Target, 2-succinyl-6-hydroxy-2,4-cyclohexadiene-1-carboxylate synthase: MHWILLRGLTREQSHWGSFPHRLEEAFPGHQFHLVDLPGTGVHFKDSSPDRIAEIREKVRRSVGHIPAPYNLIALSMGGMVALDWAQHVTEGEIQNLVLINTSSGFSLPWRRMRPGAWPRIVRLLTRRELFDREVDILRLTSNRPVDLDVMKHWYSIQRQRPVSYANAYAQMKAAMAYKPLPQRPLPNALVLASKGDRIVHWSCSKVFEQRWQWTLKVHSSAGHDLPMDDPEWVIQQIKNWLPK

Starting design, a 66-residue minibinder: MRDLEYIGLTEEDLKEEFEEFRELAKYDDADDDDPELKKKYRKVYYRFFKKILGKDFADKYFDSKD

Co-folded model of the target and the binder:
């Protein structure tokens, strides 16, 4: 199986840390492709679109060398890209879809971005030092004790491939404007959510179960970056969900 | 606030919204069907979206989202 991993707002493939390697160990013979959105990672010098559909089209074109069907694991805004992708392609292009802490226009805006998160997010924009900003992002998105090695790693990622403010703003506009089409794009998908998510309320994932009868699994305490906070839990949910 | 200046704002421009966000966060587990809380959330979020994303965006977002 070919898996495509998509991260969220302002994050890139290197922010996955050890998670892709853990996936490879858990699913021998599967191939995991780490893909950056326009304006981040290997694309950090490009301008990001400000609409999910345009971001999705760029991402889809960037994986044209990988044979379909695709299996998607997508976090946050990456999940909006993955969902839009599944709704705008021929049947069979997307085989398996795993959404993690993904919001959409199916939910009220204060569930998509919790009110307590806004002062913290806006304050990130005032950090003068890159290290301090990356630590603050890590503390907002992770509910585990902050590891110095992770702090240094996140700092190094952004020092090498900094996301521009213009691209961060364009990505935020794309995410906030996103509303899925009403039609269910796949008969099944796995939706993972964190009750401890300080940014996105877990009920944003519940709406997919309610509307489309997709499988919902809820972690009781992890933060927004669920694959970082509990990678083994995520892998176990995928194992239990995939057909044998 | 260097990064807020990218969109022409300061932290002082958003002070009221942040104070109201802190108060609203106390009700994060409340029912989505409470009409009085929904009105409070909508009012603050509309003002905030208007400031950070513009009036046209906020009008479209909240006019189509009853």
């Amino acid at each position: 199986m070919h898996w495509i991993l998509l991260r969220g707002l302002t994050r890139e493939q290197s922010h996955w840390g050890s998670f892709p390697h853990r996936l490879e160990e858990a699913f021998p013979g599967h191939q995991f492709h780490l893909v950056d959105l326009p304006g981040t990672g290997v694309h950090f010098k490009d301008s990001s679109p400000d609409r999910i559909a345009e971001i999705r089209e760029k991402v889809r074109r960037s994986v044209g060398h990988i044979p379909a069907p695709y299996n998607l694991i997508a976090l946050s805004m990456g999940g909006m890209v993955a969902l839009d992708w599944a709704q705008h392609v021929t049947e069979g292009e997307i085989q398996n879809l795993v959404l993690i802490n993904t919001s959409s226009g199916f939910s009220l805006p204060w569930r998509r971005m919790r009110p307590g998160a806004w002062p913290r997010i806006v304050r990130l924009l005032t950090r003068r030092e890159l290290f301090d900003r990356e630590v603050d992002i890590l503390r907002l998105t992770s509910n585990r004790p902050v590891d110095l090695d992770v702090m240094k790693h996140w700092y190094s990622i952004q020092r090498q491939r900094p996301v521009s403010y213009a691209n961060a703003y364009a990505q935020m506009k794309a995410a906030m404007a996103y509303k899925p089409l009403p039609q269910r794009p796949l008969p099944n998908a796995l939706v993972l959510a964190s009750k401890g998510d300080r940014i996105v309320h877990w009920s944003c994932s519940k709406v997919f179960e309610q509307r489309w009868q997709w499988t919902l699994k809820v972690h009781s305490s992890a933060g927004h970056d669920l694959p970082m906070d509990d990678p083994e839990w995520v892998i176990q949910q995928i194992k239990n969900w995939l057909p044998k | 606030m260097r990064d807020l200046e990218y969109i022409g704002l300061t932290e002082e421009d958003l002070k009221e919204e942040f104070e109201e966000f802190r108060e609203l966060a106390k009700y994060d587990d409340a029912d989505d069907d409470d009409p009085e809380l929904k009105k409070k959330y909508r009012k603050v979020y509309y003002r905030f979206f208007k400031k950070i994303l513009g009036k046209d965006f906020a009008d479209k977002y909240f006019d189509s989202k009853d």

The site was a mostly helical surface formed by two stretches of the target. One ran from P109 and W110 through P115, W118 and P119 to V122, L125 and T126, and the other supplied Y165, Y169 and M176. Arginines, including R111, R114 and R128, bordered this largely nonpolar area. Binder helix 3 lay across the site, with Y45 among the target's prolines and tryptophans, flanked by helices 1, 2 and 4. An acidic binder loop faced target R111 and R114.

All structures and effects reported here were computed rather than measured, and remain plausible but untested predictions. Each variant was made from, and compared with, the current lead, initially the starting design.

F18Y+L24D came out far behind in the prediction. In binder helix 2, F18 had covered target P119 and V122, whereas Y18 made no stable contact. D24 still touched target P115, as the leucine had, and added contact with R114 and a hydrogen bond to the G116 backbone. The binder as a whole shifted. Added polarity on a nonpolar face may have displaced it, but the two mutations could not be judged separately.

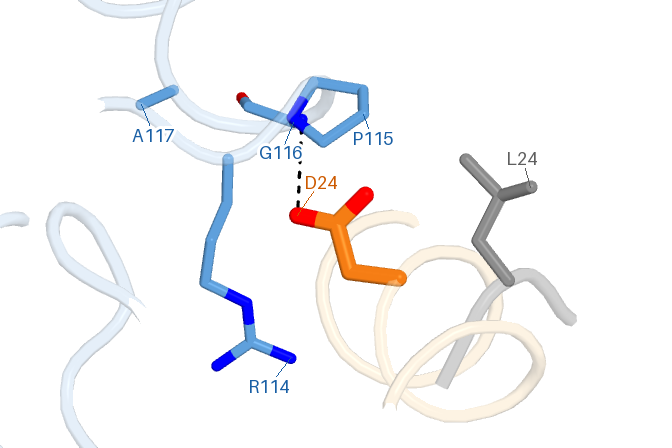
L24D near target R114, P115 and G116, with the old binder overlaid on the new pose, the old side chain in gray, the new one in orange and target residues in blue. Dashes in these pictures mark polar contacts in a single prediction; the discussion ignores those that don't recur across predictions.

F21S+K38Y left predicted binding essentially unchanged. Binder F21 had spanned target P115, W118 and P119, while the small serine reached only P115. In helix 3, Y38 rested against target W110 as the lysine had. New contacts elsewhere, including a hydrogen bond from binder Y45 to target W118, may have offset the missing ring.

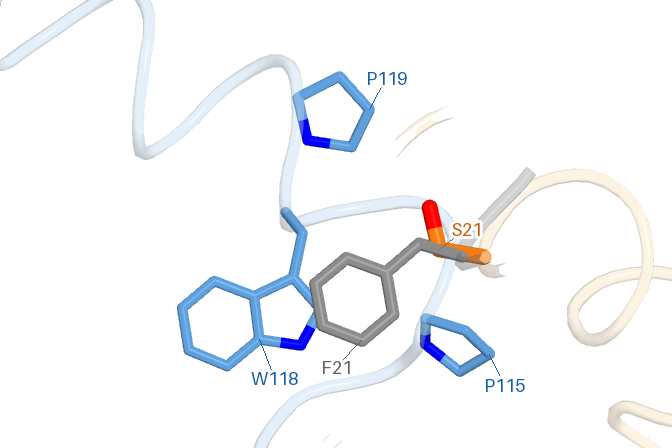
F21S with target P115, W118 and P119.

F49Y was predicted to be neutral. Either ring at this helix 3 position contacted target P109 and M176. The added hydroxyl formed no hydrogen bond with the target, which suggested that there was room for it but little to gain.

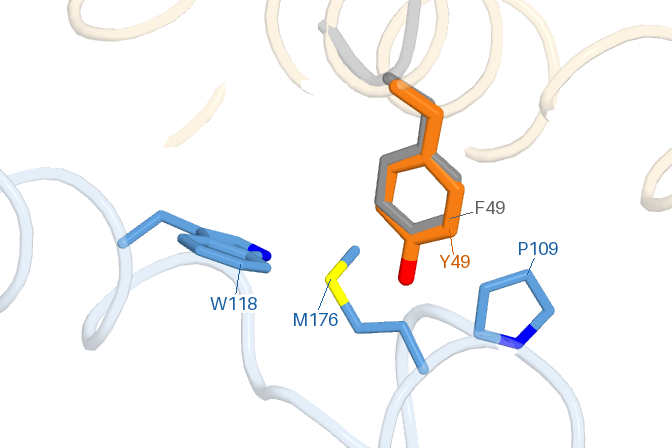
F49Y among target P109, W118 and M176.

With F21I, predicted affinity stayed about level. Isoleucine retained the contacts of phenylalanine with target P115, W118 and P119, although binder L24 and Y45 both lost touch with P115. An aromatic ring therefore appeared dispensable at this helix 2 position.

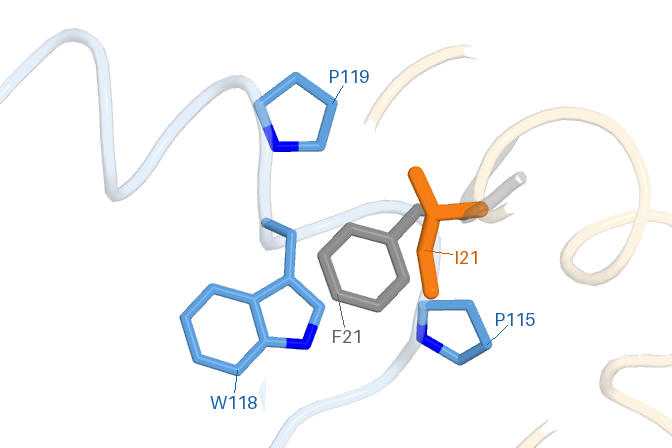
F21I with target P115, W118 and P119.

A25D+I52M made no appreciable difference to predicted binding. Binder A25 in helix 2 had only grazed target P115 and G116, whereas aspartate hydrogen-bonded to the G116 backbone. In helix 3, M52 lost the isoleucine's contact with target W118 but kept the backbone hydrogen bond to Y169. A gain and a loss may have cancelled, or both may have been minor.

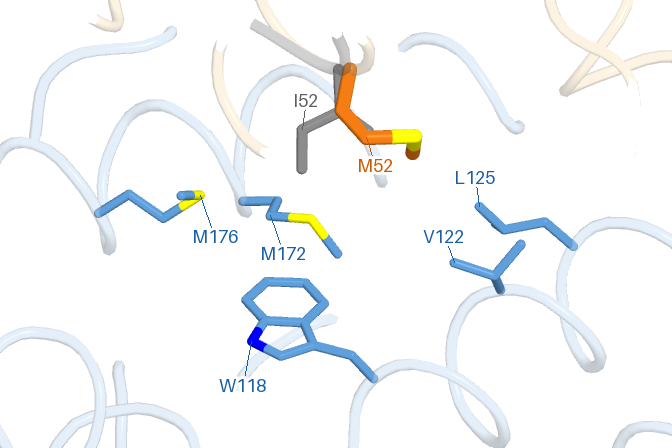
I52M near target W118, V122, L125, M172 and M176.

D28Y+A30W was predicted to be deleterious. Binder loop residue D28 had formed a salt bridge with target R114 and backbone hydrogen bonds to R111 and H201. Tyrosine exchanged these for packing against R114, P115 and H201, while W30 kept the alanine's backbone bond to R111. Losing a negative charge beside the arginines was a plausible cause, though two bulky rings might also have strained the loop.

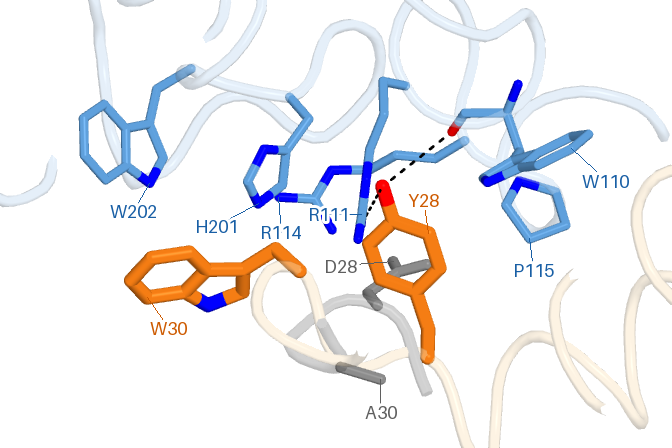
D28Y+A30W with target W110, R111, R114, P115 and H201.

M1L came out even with the current lead in the prediction. Neither methionine nor leucine at the binder's N-terminus held a consistent contact with the target, so this exchange of nonpolar side chains probably had little to act on.

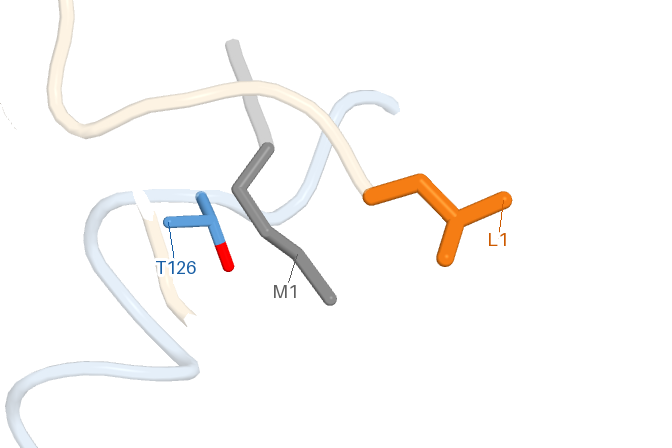
M1L shown with target T126.

Predicted affinity decreased with Y27A+Y61F. Binder Y27 in helix 2 had brushed target R111, and alanine made no lasting contact. In helix 4, F61 stayed against target P109 and also reached M176, while binder F49 lost P109 and gained W118. These small changes did not clearly explain the decline, and neither mutation was tested alone.

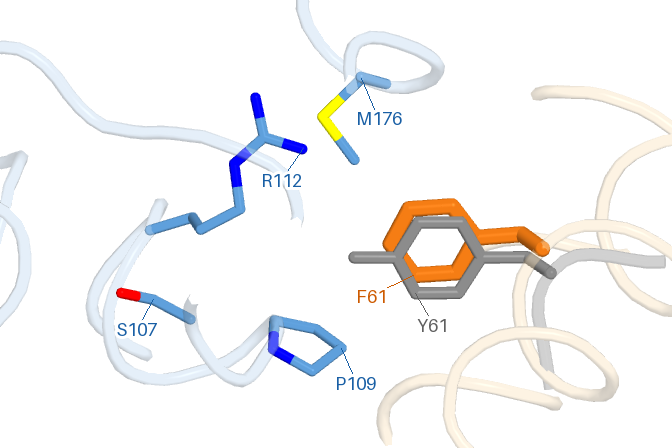
Y61F near target S107, P109, R112 and M176.

For I52M+F57I, predicted binding was reduced. Binder position 52 lost both its packing against target W118 and its backbone hydrogen bond to Y169. In helix 4, F57 had covered target M176 and A177, but isoleucine only skimmed Y169. Because I52M had been tolerated alongside A25D, the likelier cause was removal of the F57 ring or the combination of the two mutations.

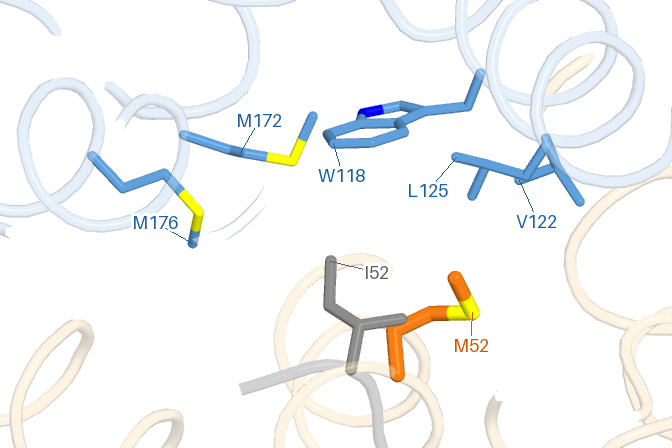
I52M with target W118, V122, L125, M172 and M176.

A30D+K38Y was neutral in the prediction, so the starting design remained the current lead. Binder position 30 lost its backbone hydrogen bond to target R111, but nearby D28 gained a salt bridge to that arginine, possibly in compensation. Y38 kept the lysine's contact with target W110 and extended to L108. As in the earlier pairing, a ring here came with no net predicted gain.

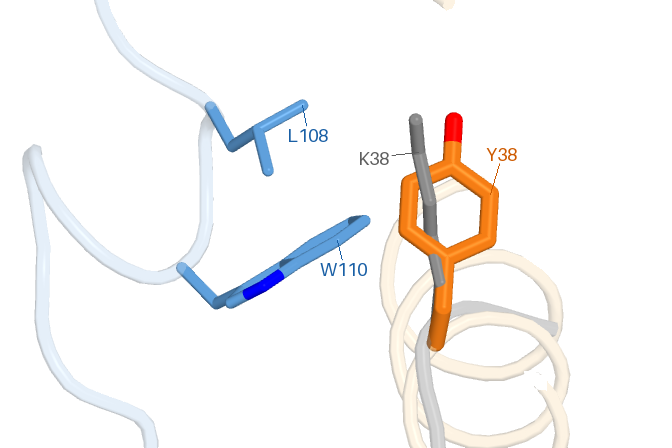
K38Y beside target L108 and W110.

R2S increased predicted affinity and became the current lead. The binder's arginine had made only glancing contact with target R128 and Y165, whereas serine settled against T126. Its neighbors also engaged: binder M1 gained packing and a backbone hydrogen bond with target Y165, and D3 formed a salt bridge with target R133. Removing a long, positive side chain from an arginine-rich area probably let the N-terminus sit closer.

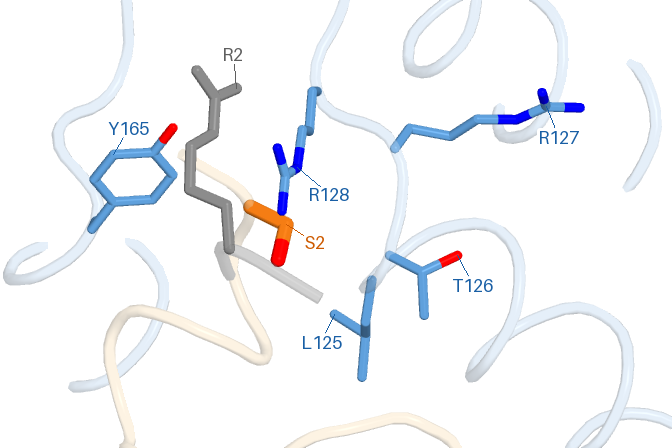
R2S near target T126, R127, R128 and Y165.

D3F+Y41H came out ahead in the prediction and was carried forward with R2S. In binder helix 1, F3 gave up the salt bridge to target R133 but kept the contacts with L125 and Y165, including the main-chain hydrogen bond to L125. Its ring also reached Y169 and M172, and its backbone bonded to Y165. In helix 3, H41 retained target W110 but lost P115. Filling a nonpolar recess with phenylalanine was the more evident explanation, although its share was not isolated.

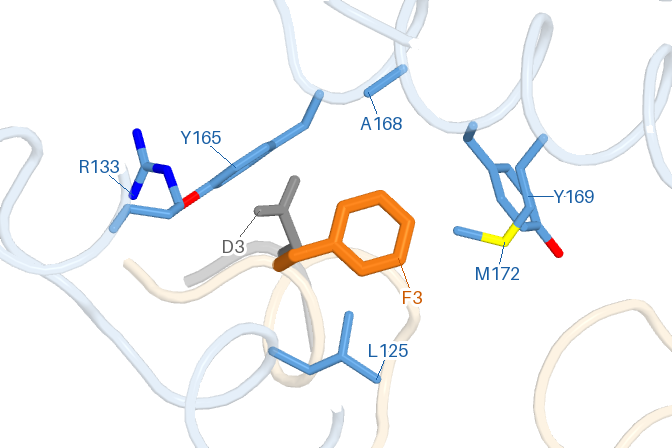
D3F among target L125, R133, Y165, Y169 and M172.

Predicted binding was unchanged by E5D+I7L. Both helix 1 mutations were conservative: aspartate preserved the glutamate's salt bridge with target R128, and leucine took over the isoleucine's contact with Y169. These positions appeared to accept small changes in length or branching.

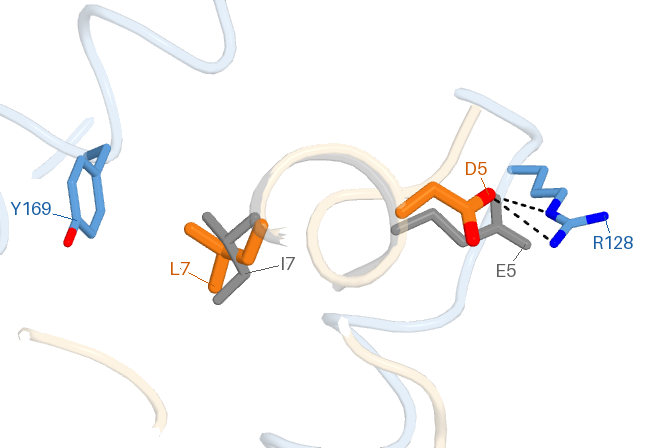
E5D+I7L with target R128 and Y169.

F18L+F48I was predicted to be beneficial, and both mutations joined the current lead. Binder L18 still met target P119 and V122, and I48 in helix 3 still met W118. Contacts also formed between binder L14 and target V122, and between binder I52 and target W118. Smaller side chains that remained hydrophobic may have allowed helices 2 and 3 to fit more closely, but neither mutation could be credited alone.

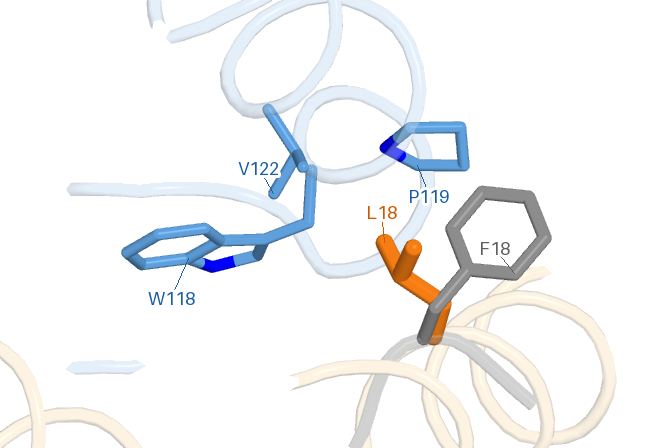
F18L beside target W118, P119 and V122.

Y6F+L53E gave about the same predicted affinity as the current lead. Without its hydroxyl, the ring at binder position 6 still lay against target Y165 and A166. In helix 3, L53 had touched target M172 and M176, whereas glutamate contacted K173 instead. Proximity to that positive charge may have balanced the lost hydrophobic contact, although no salt bridge was seen.

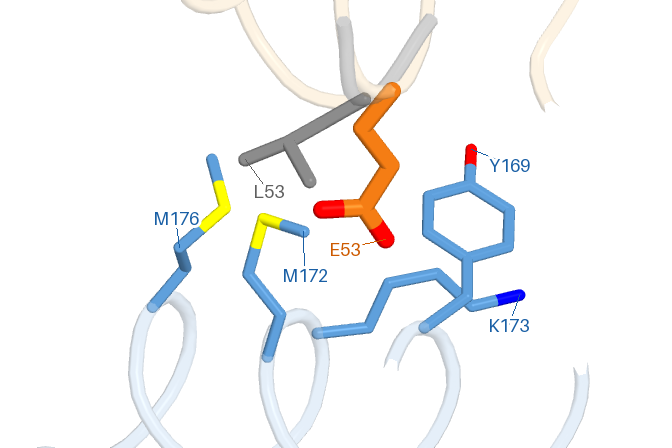
L53E near target Y169, M172, K173 and M176.

S2T+E5V came out neither ahead nor behind in the prediction. Threonine kept the serine's contact with target T126 and also touched R128, consistent with a small, uncharged residue suiting binder position 2. Valine at position 5 abolished the salt bridge to target R128. That ion pair either contributed little or was offset by new contacts, such as binder L18 with target W118.

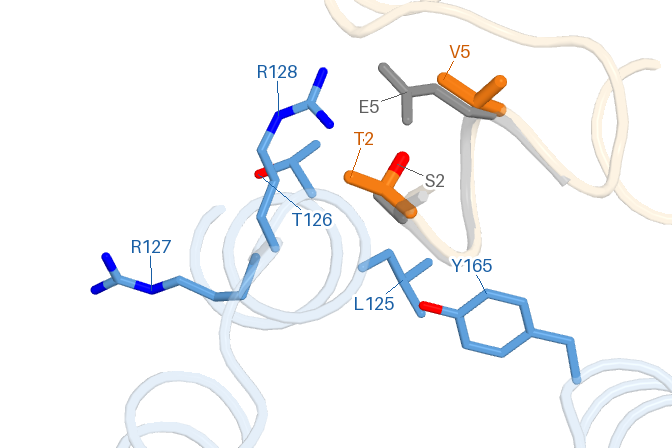
S2T+E5V with target T126, R127, R128 and Y165.

Y6F+A25D had no clear effect on predicted binding and was not retained. Binder F6 preserved the tyrosine's contacts with target Y165 and A166. D25 again replaced the alanine's marginal contact with a hydrogen bond to the target G116 backbone. Neither variant containing A25D came out ahead, perhaps because the bond only repaid the cost of taking a carboxylate partly out of water.

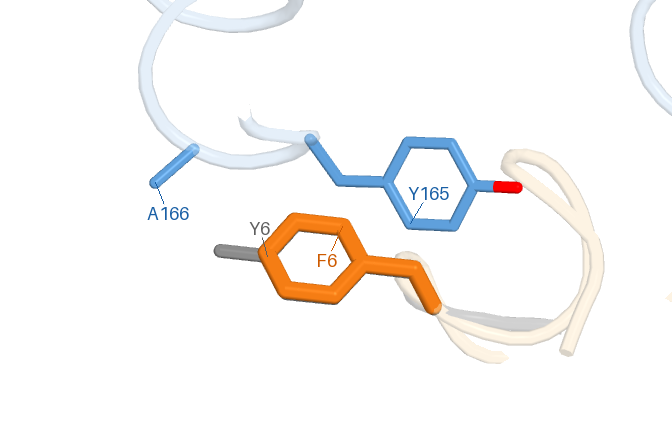
Y6F beside target Y165 and A166.

The best design overall carried R2S+D3F+F18L+Y41H+F48I. Its predicted affinity was much higher than that of the starting design, and its interface was modelled with confidence.

Final design: MSFLEYIGLTEEDLKEELEEFRELAKYDDADDDDPELKKKHRKVYYRIFKKILGKDFADKYFDSKD

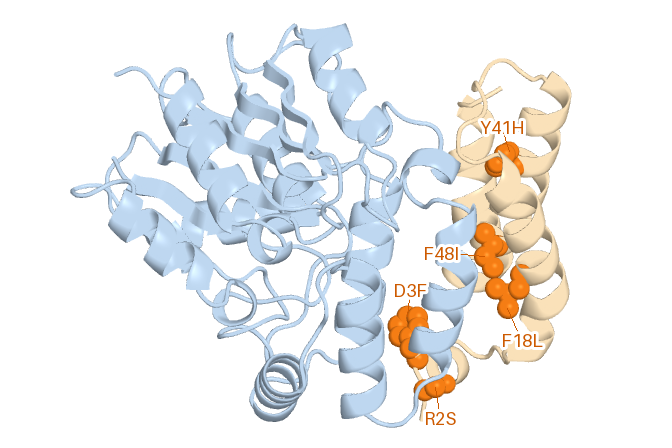
The final complex, with the target in pale blue, the binder in pale orange and the side chains that differ from the start as orange spheres.

Taken together, the predictions favored a broad hydrophobic face with an acidic loop at its edge. At the center, binder Y45 contacted target P109, W110, P115 and W118 and hydrogen-bonded to W118 and the M113 backbone. It was never mutated, so its importance was inferred from contacts alone. Around it, the favored binder had aliphatic side chains at 18, 48 and 52, facing target W118, P119 and V122, and aromatic rings at 49 and 57, facing M176. At the N-terminus, the predictions favored a small, uncharged residue at position 2 and, in combination with H41, a phenylalanine at 3 reaching target Y169 and M172. In the loop, binder D28 and D32 complemented the charges of target R111 and R114. Binder positions 1, 5, 6, 7, 21, 25, 38 and 53 tolerated the substitutions tried, mostly in pairs.

The predictions disfavored arginine at binder position 2, large rings at 28 and 30 together, and the pairs I52M+F57I and Y27A+Y61F. The change most to be avoided was added polarity at 18 and 24 together, on the face of helix 2 that covered target P115, P119 and V122.